Side-chain changes in a minibinder against a hemerythrin-like protein

The target is a hemerythrin-like domain-containing protein from Clostridium. Its binding site is a helical surface where nonpolar side chains lie among charged and polar ones.

Target sequence: MKIDNLLRQHREIYKDLDKIKKLISNSDFENYYTEFSRDLSLLSGKLQIHLNTEDKFLYPALLKKEDLKEKTQKYIIEIKNLFNDFTEYKNKFNTKSKLMNYDETFIKKETIYMIKQIESRMIKEEGDIYELC

Starting binder, 66 residues: MSRRERILIALLRLGLRWWNNGDEDSEEDFEAVVALGAAITKLMGMPNATEAQLDRLQAIVDRYAA

Backbone model:
């Protein structure tokens, strides 16, 4: 399994997260709701593809190493929980019609929190999980 | 390998192909990544997928393989 492919996927995801950060920093953020919901849908597609790349090729290899099995199972549970949280978040905001039902400050706060969680996990993968290979 | 697993691998390979080679400002390329990601999610929720469910997912594979 090639870690370089996973790192390339991370670079693309960081770029998508930066686009979303830029949109929510606009004072007229409501004018960007269609673009925001579109970028969120694209991020969701990429995250599912990335997670399945790891599930198929990374975690099975780590689970075979007896001294890493418990640690790897913990990492798998953590990313499943994060993805469930992201899915719940995304379903609230993935159309302009849905976004209009929420206070703009609430949308921004939820988005900042999810970006932080995703970035924190990717940093952990880069500095720890991928090094275990 | 089961039919379900073959379809999952095909969806994943296509998702990676459209992601890596696409222009996300292109509506076609955007829709491909979104649809393939969603199809993977749907299949993961169907550990005992019926043949009819697998037929619908195969149609998505066929659509984006062209």
């Amino acid at each position: 399994m090639k870690i370089d492919n996973l790192l390339r996927q991370h670079r693309e995801i960081y770029k998508d997260l930066d686009k979303i950060k830029k949109l929510i920093s606009n004072s007229d953020f409501e004018n960007y709701y269609t673009e925001f919901s579109r970028d969120l849908s694209l991020l969701s597609g990429k995250l599912q593809i990335h997670l399945n790349t790891e599930d198929k090729f990374l975690y099975p290899a780590l689970l075979k190493k007896e001294d890493l099995k418990e640690k790897t199972q913990k990492y798998i549970i953590e990313i499943k929980n994060l993805f469930n949280d992201f899915t719940e978040y995304k379903n609230k905001f993935n159309t302009k019609s849905k976004l209009m039902n929420y206070d703009e400050t609430f949308i921004k706060k939820e988005t900042i929190y999810m970006i932080k969680q995703i970035e924190s996990r990717m940093i952990k993968e880069e500095g720890d999980i991928y090094e275990l290979c | 390998m089961s039919r379900r697993e073959r379809i999952l691998i095909a969806l994943l390979r296509l998702g990676l192909r459209w992601w890596n080679n696409g222009d996300e400002d292109s509506e076609e390329d955007f829709e491909a990544v979104v649809a393939l990601g969603a199809a993977i999610t749907k299949l993961m929720g169907m550990p005992n997928a019926t043949e009819a469910q697998l037929d619908r997912l195969q149609a998505i594979v066929d659509r984006y393989a062209a």

All structures and outcomes here come from computation, not experiment. Each round alters the template, meaning the best design so far, and only an improvement is carried forward. Changes always refer to binder residues.

1. How does the V34L variant fare against the target, compared with the template? Prediction: It fares far worse. In the template, V34 on helix 2 rests against target S41. With leucine, the binder has no reliable placement, which suggests that the longer side chain fits this spot poorly.

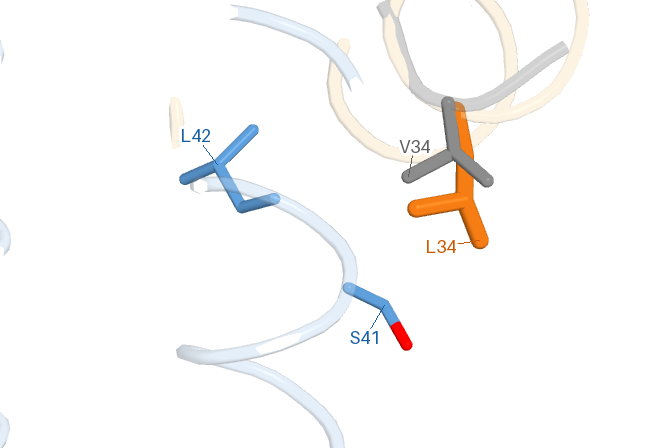
V34L beside target S41 and L42, with the old side chain gray, the new one orange and target residues blue. Here and below, any dashes link polar atoms that lie close in one sampled model; a bond that most other predictions lack is treated as absent in the text.

2. Is I9V+L12F+V34N enhancing, neutral or detrimental for affinity? Prediction: Strongly detrimental. On helix 1, position 9 loses a faint touch with target K56, while F12 keeps target N52 but trades I49 for T53 and K56. N34 still meets target S41, and the binder's E24 loses its bonds to target K19 and R38. No single change can be blamed.

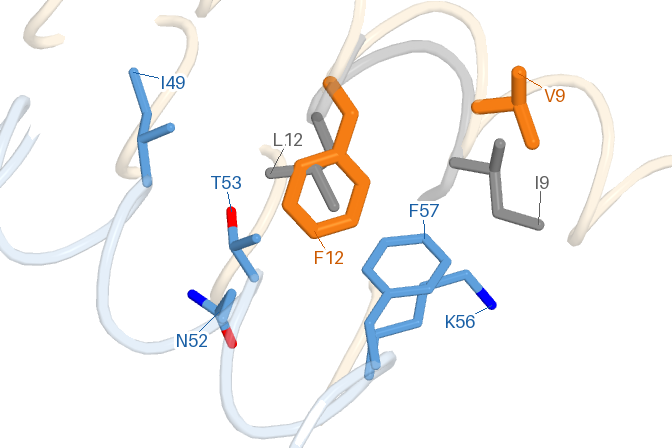
L12F and I9V with target I49, N52, T53, K56 and F57.

3. Does N20D reduce the binder's hold on the target? Prediction: No, the hold becomes firmer. Neither side chain at this helix 1 position touches the target consistently, so contacts do not explain the gain. The added negative charge may suit the site's basic residues. N20D enters the template.

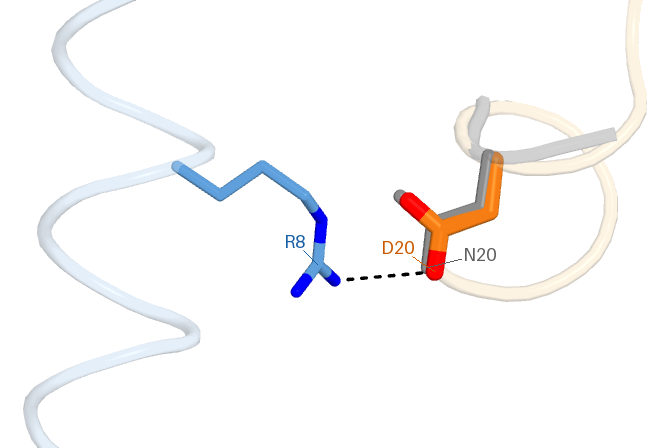
N20D near target R8.

4. How does R13A compare with the template? Prediction: It fares about equally. Neither arginine nor alanine engages the target from this spot on helix 1, so the long, charged side chain seems dispensable. The template keeps R13.

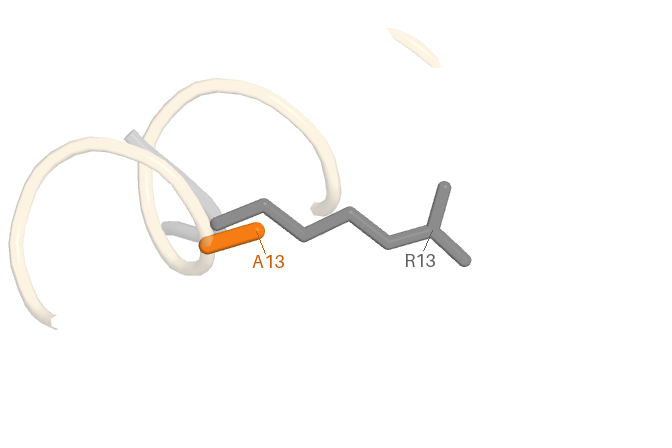
R13A, with no target residue close enough to draw.

5. How would you classify the effect of V33F+A38E+I40V on affinity? Prediction: Detrimental. All three sit on helix 2. F33 leaves target L42 and reaches K46 and I49, E38 gains a backbone hydrogen bond with target Q48, and the shorter V40 loses target I49. The new contacts apparently fail to make up for the original packing.

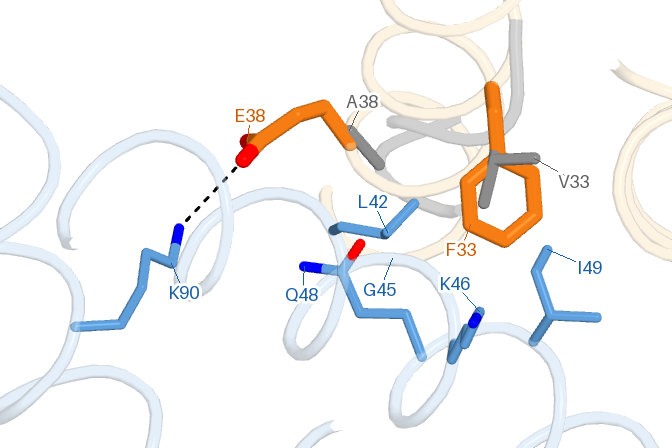
V33F and A38E with target L42, G45, K46, Q48, I49 and K90.

6. Does F30T loosen the binder's hold? Prediction: Yes, greatly. F30 on helix 2 lies against target R38, S41 and L42, whereas threonine reaches only L42. A broad ring probably covers this patch in a way that a small polar side chain cannot.

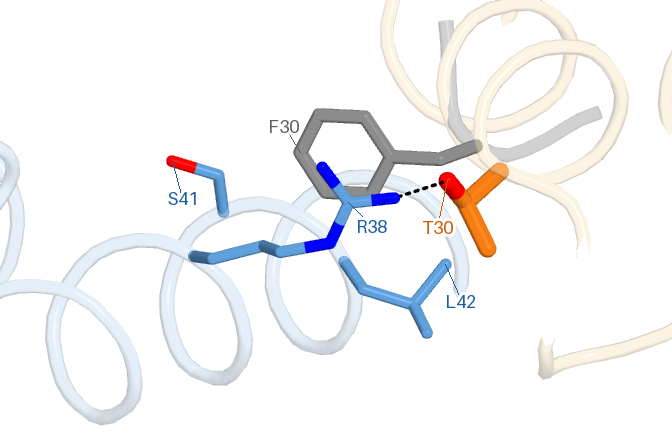
F30T with target R38, S41 and L42.

7. How does D20W+E24Y+M44N fare? Prediction: Far worse. The template's loop residue E24 forms salt bridges with target K19 and K46, and M44 on helix 2 grazes target N52 and D55. The variant yields no dependable complex. Removing two negative charges, including the helpful D20, may contribute.

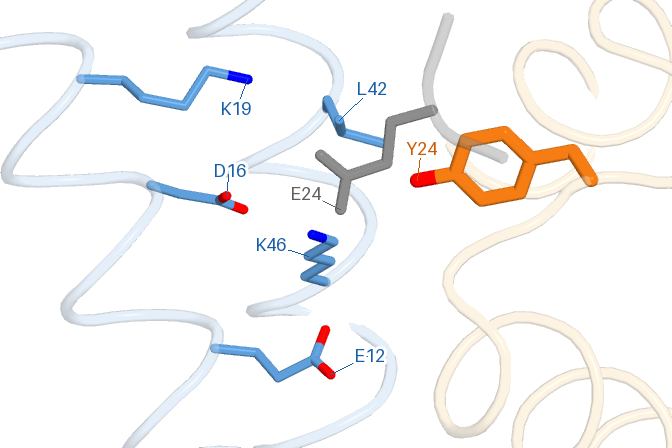
E24Y, laid onto the template's pose, with target E12, D16, K19, L42 and K46.

8. Is V34L+G37A+A38E enhancing, neutral or detrimental? Prediction: Strongly detrimental. Along helix 2, L34 still meets target S41 and E38 only brushes target Q48. A37 presses on target G45, Q48 and I49, which glycine hardly touches, and the binder's V33 loses target G45. Crowding is plausible, although V34L is already harmful alone.

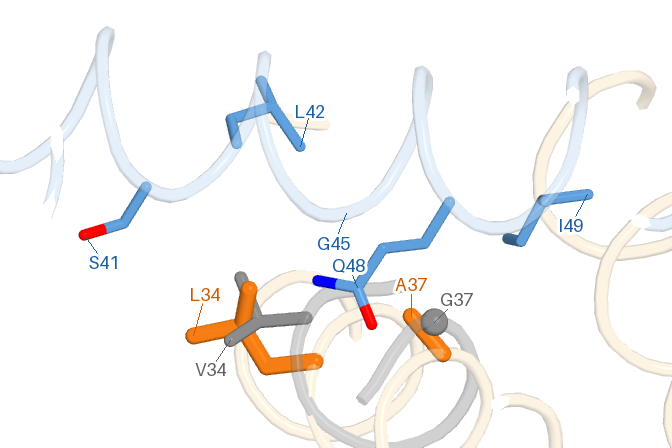
G37A and V34L with target S41, L42, G45, Q48 and I49.

9. Does G22Y weaken the hold? Prediction: No, the hold becomes firmer. The loop glycine has no lasting contact, while tyrosine settles against target L42. Covering that nonpolar side chain may outweigh losses elsewhere, such as the backbone hydrogen bond between binder E24 and target R38. E24 also sheds a like-charge contact with target D16. G22Y joins the template.

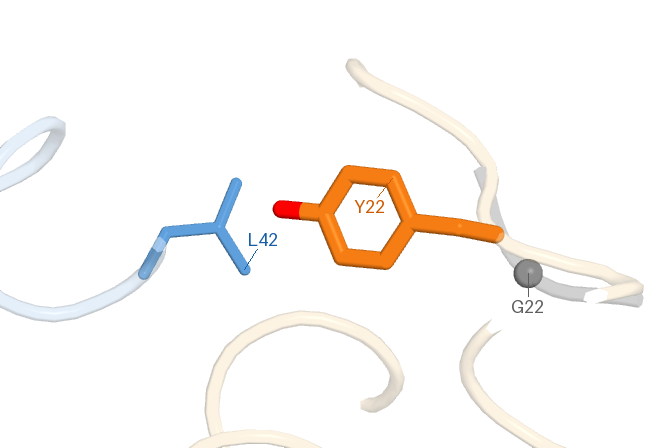
G22Y beside target L42.

10. How does L12V fare compared with the template? Prediction: About equally. On helix 1, leucine touches target N52 and K56, while valine keeps only N52. Contacts also shift on helix 2, yet the smaller nonpolar side chain seems tolerated. L12 stays.

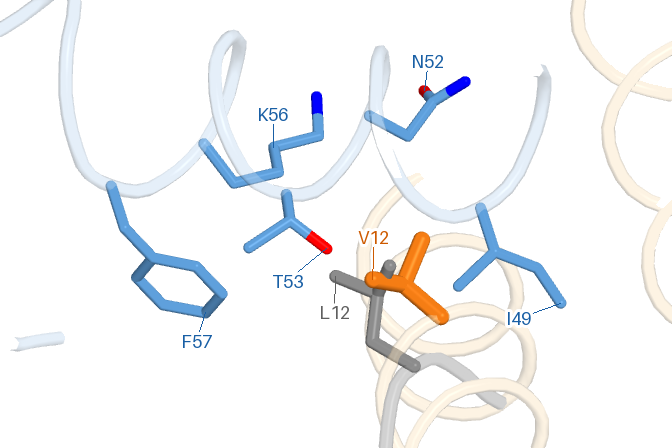
L12V with target I49, N52, T53, K56 and F57.

11. What is the effect of A38I on affinity? Prediction: Neutral. Alanine and isoleucine both merely skim target Q48 from helix 2, so the extra bulk appears to find nothing to cover. The template is unchanged.

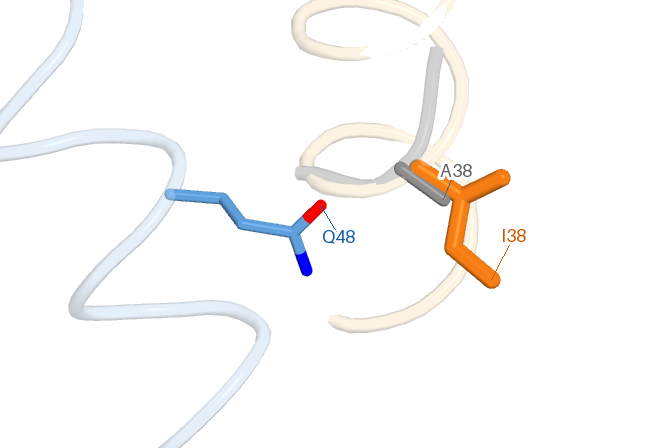
A38I beside target Q48.

12. Does L16H+W19H+G37K reduce the hold? Prediction: Yes, severely. On the template's helix 1, L16 meets target I49, and W19 nestles among target Q9, E12, I13, K46, I49 and H50. The variant cannot be placed with confidence. Shrinking the tryptophan or forcing lysine into the close approach at position 37 could each be responsible.

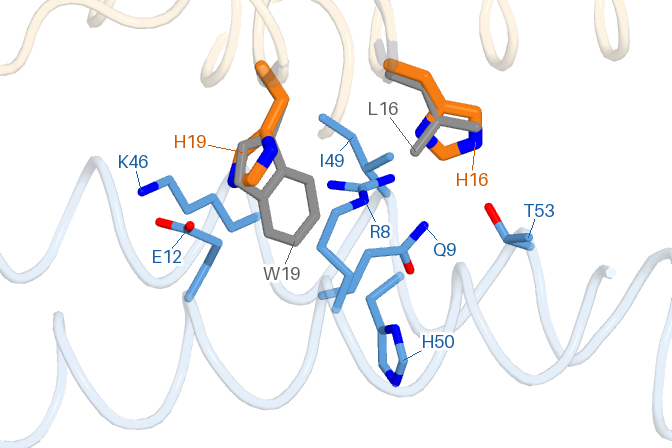
W19H and L16H, laid onto the template's pose, with target R8, Q9, E12, K46, I49, H50 and T53.

13. How does L12I+L16H+Y22A fare? Prediction: It fares better. I12 keeps target K56 and exchanges N52 for F57. H16 retains leucine's contact with target I49, leans on T53 and hydrogen-bonds to Q9 and T53. A22 gives up target L42. Histidine's ability to both pack and bond may drive the gain, but no variant isolates it. All three changes enter the template.

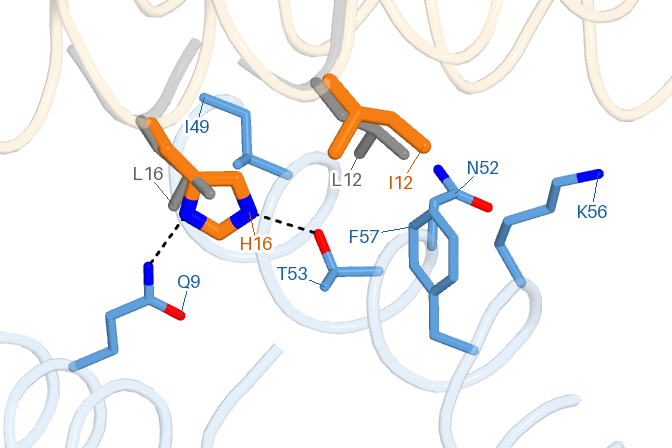
L16H and L12I with target Q9, I49, N52, T53, K56 and F57.

14. How would you classify E5W+G37H+T41Q? Prediction: Strongly detrimental. In the template, E5 on helix 1 forms a salt bridge with target K56, while T41 on helix 2 hydrogen-bonds to target Q48 and N52 and touches F83. No reliable complex emerges for the variant. Lost charge, disturbed bonds and bulk at position 37 are all possible causes.

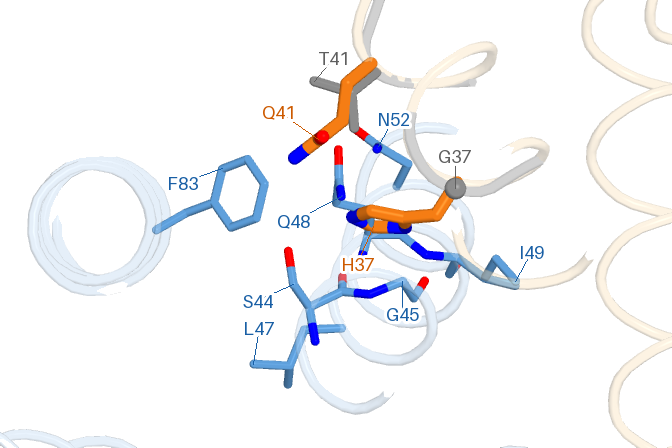
T41Q and G37H, laid onto the template's pose, with target S44, G45, L47, Q48, I49, N52 and F83.

15. Does L8V+W19K+V33L loosen the hold? Prediction: Yes, by a wide margin. The template's L8, on helix 1, touches target K56, and its V33 sits against target L42 and G45. The variant's placement is uncertain. Lysine is unlikely to reproduce the broad packing of W19, though the other changes may also matter.

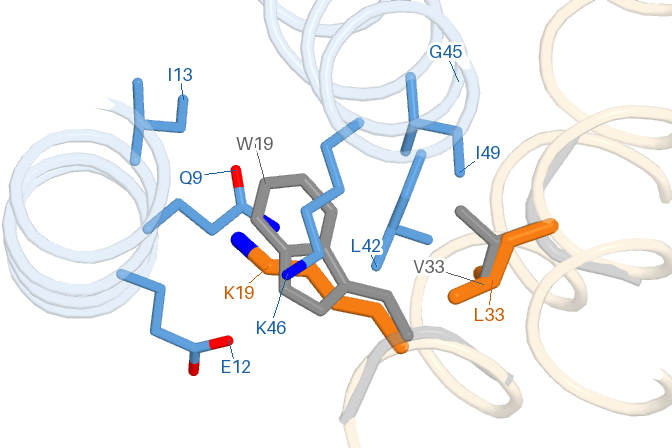
W19K and V33L, laid onto the template's pose, with target Q9, E12, I13, L42, G45, K46 and I49.

16. How does A38S compare with the template? Prediction: It fares about equally. Serine, like alanine, only brushes target Q48. Together with A38I, this suggests a tolerant position at the edge of the interface. A38 stays.

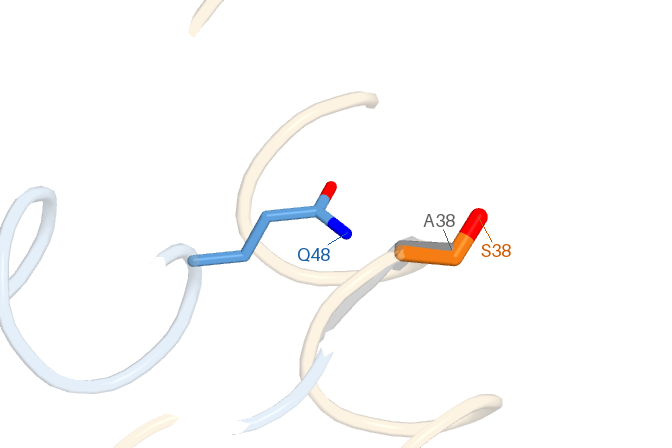
A38S beside target Q48.

17. Is H16N enhancing, neutral or detrimental? Prediction: Detrimental. Asparagine preserves the hydrogen bonds to target Q9 and T53 but loses the packing against I49 and T53. Among other shifts, the binder's I12 leaves target F57. The histidine ring therefore seems to offer more than hydrogen bonds alone.

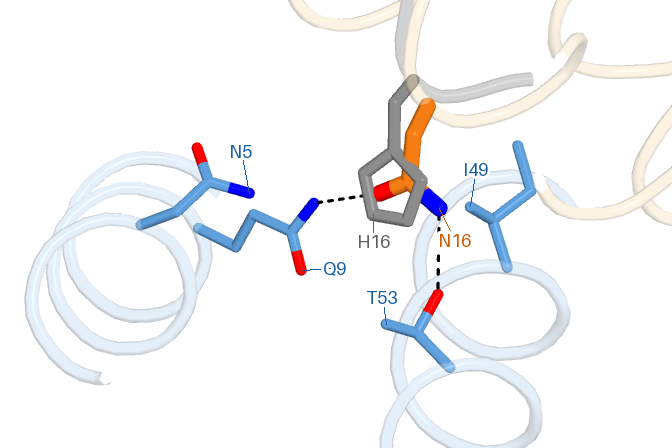
H16N with target N5, Q9, I49 and T53.

18. Does G15W reduce the hold? Prediction: Yes, sharply. G15 on helix 1 lies just within reach of target I49. Tryptophan meets target N52 instead, and the binder sits differently, probably because the original arrangement has no room for the ring.

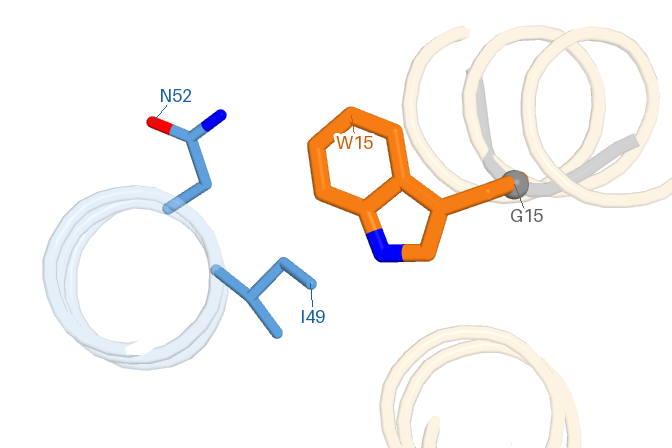
G15W with target I49 and N52, the old binder laid onto the new pose.

The best design comes from round 13 and is predicted to bind far better than the start, with a confidently modelled interface. Relative to the start, it carries L12I+L16H+N20D+G22A.

Final sequence: MSRRERILIALIRLGHRWWDNADEDSEEDFEAVVALGAAITKLMGMPNATEAQLDRLQAIVDRYAA

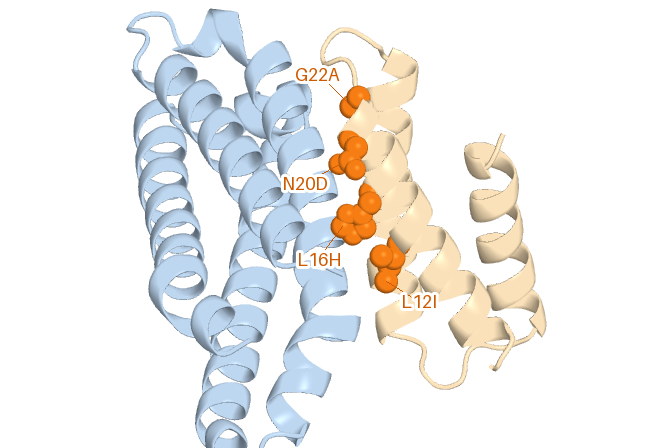
The whole final complex, with the target pale blue, the binder pale orange and side chains that differ from the start as orange spheres.

On binder helix 1, the predictions favor a large aromatic at 19, reaching from target Q9 to H50, and a ring at 16 that both packs and hydrogen-bonds, as histidine does. A branched nonpolar residue suits position 12, near target K56 and F57. On helix 2, they favor phenylalanine at 30 over target R38, S41 and L42, and valine at 34 against S41. The binder's nonpolar V33 and I40 and hydrogen-bonding T41 complete this face, though they are tested only in combinations.

Acidic binder residues suit the surrounding charges: in the final model, E5, D20, E24 and E27 pair with target K56, R8, K19 and R38, respectively. Binder positions 13 and 38 appear tolerant, and tyrosine at 22 helps in one template without being essential. The predictions argue against shrinking F30 or H16, lengthening V34 or adding bulk at G15. On evidence from combined changes only, they also favor keeping W19 and leaving position 37 as glycine.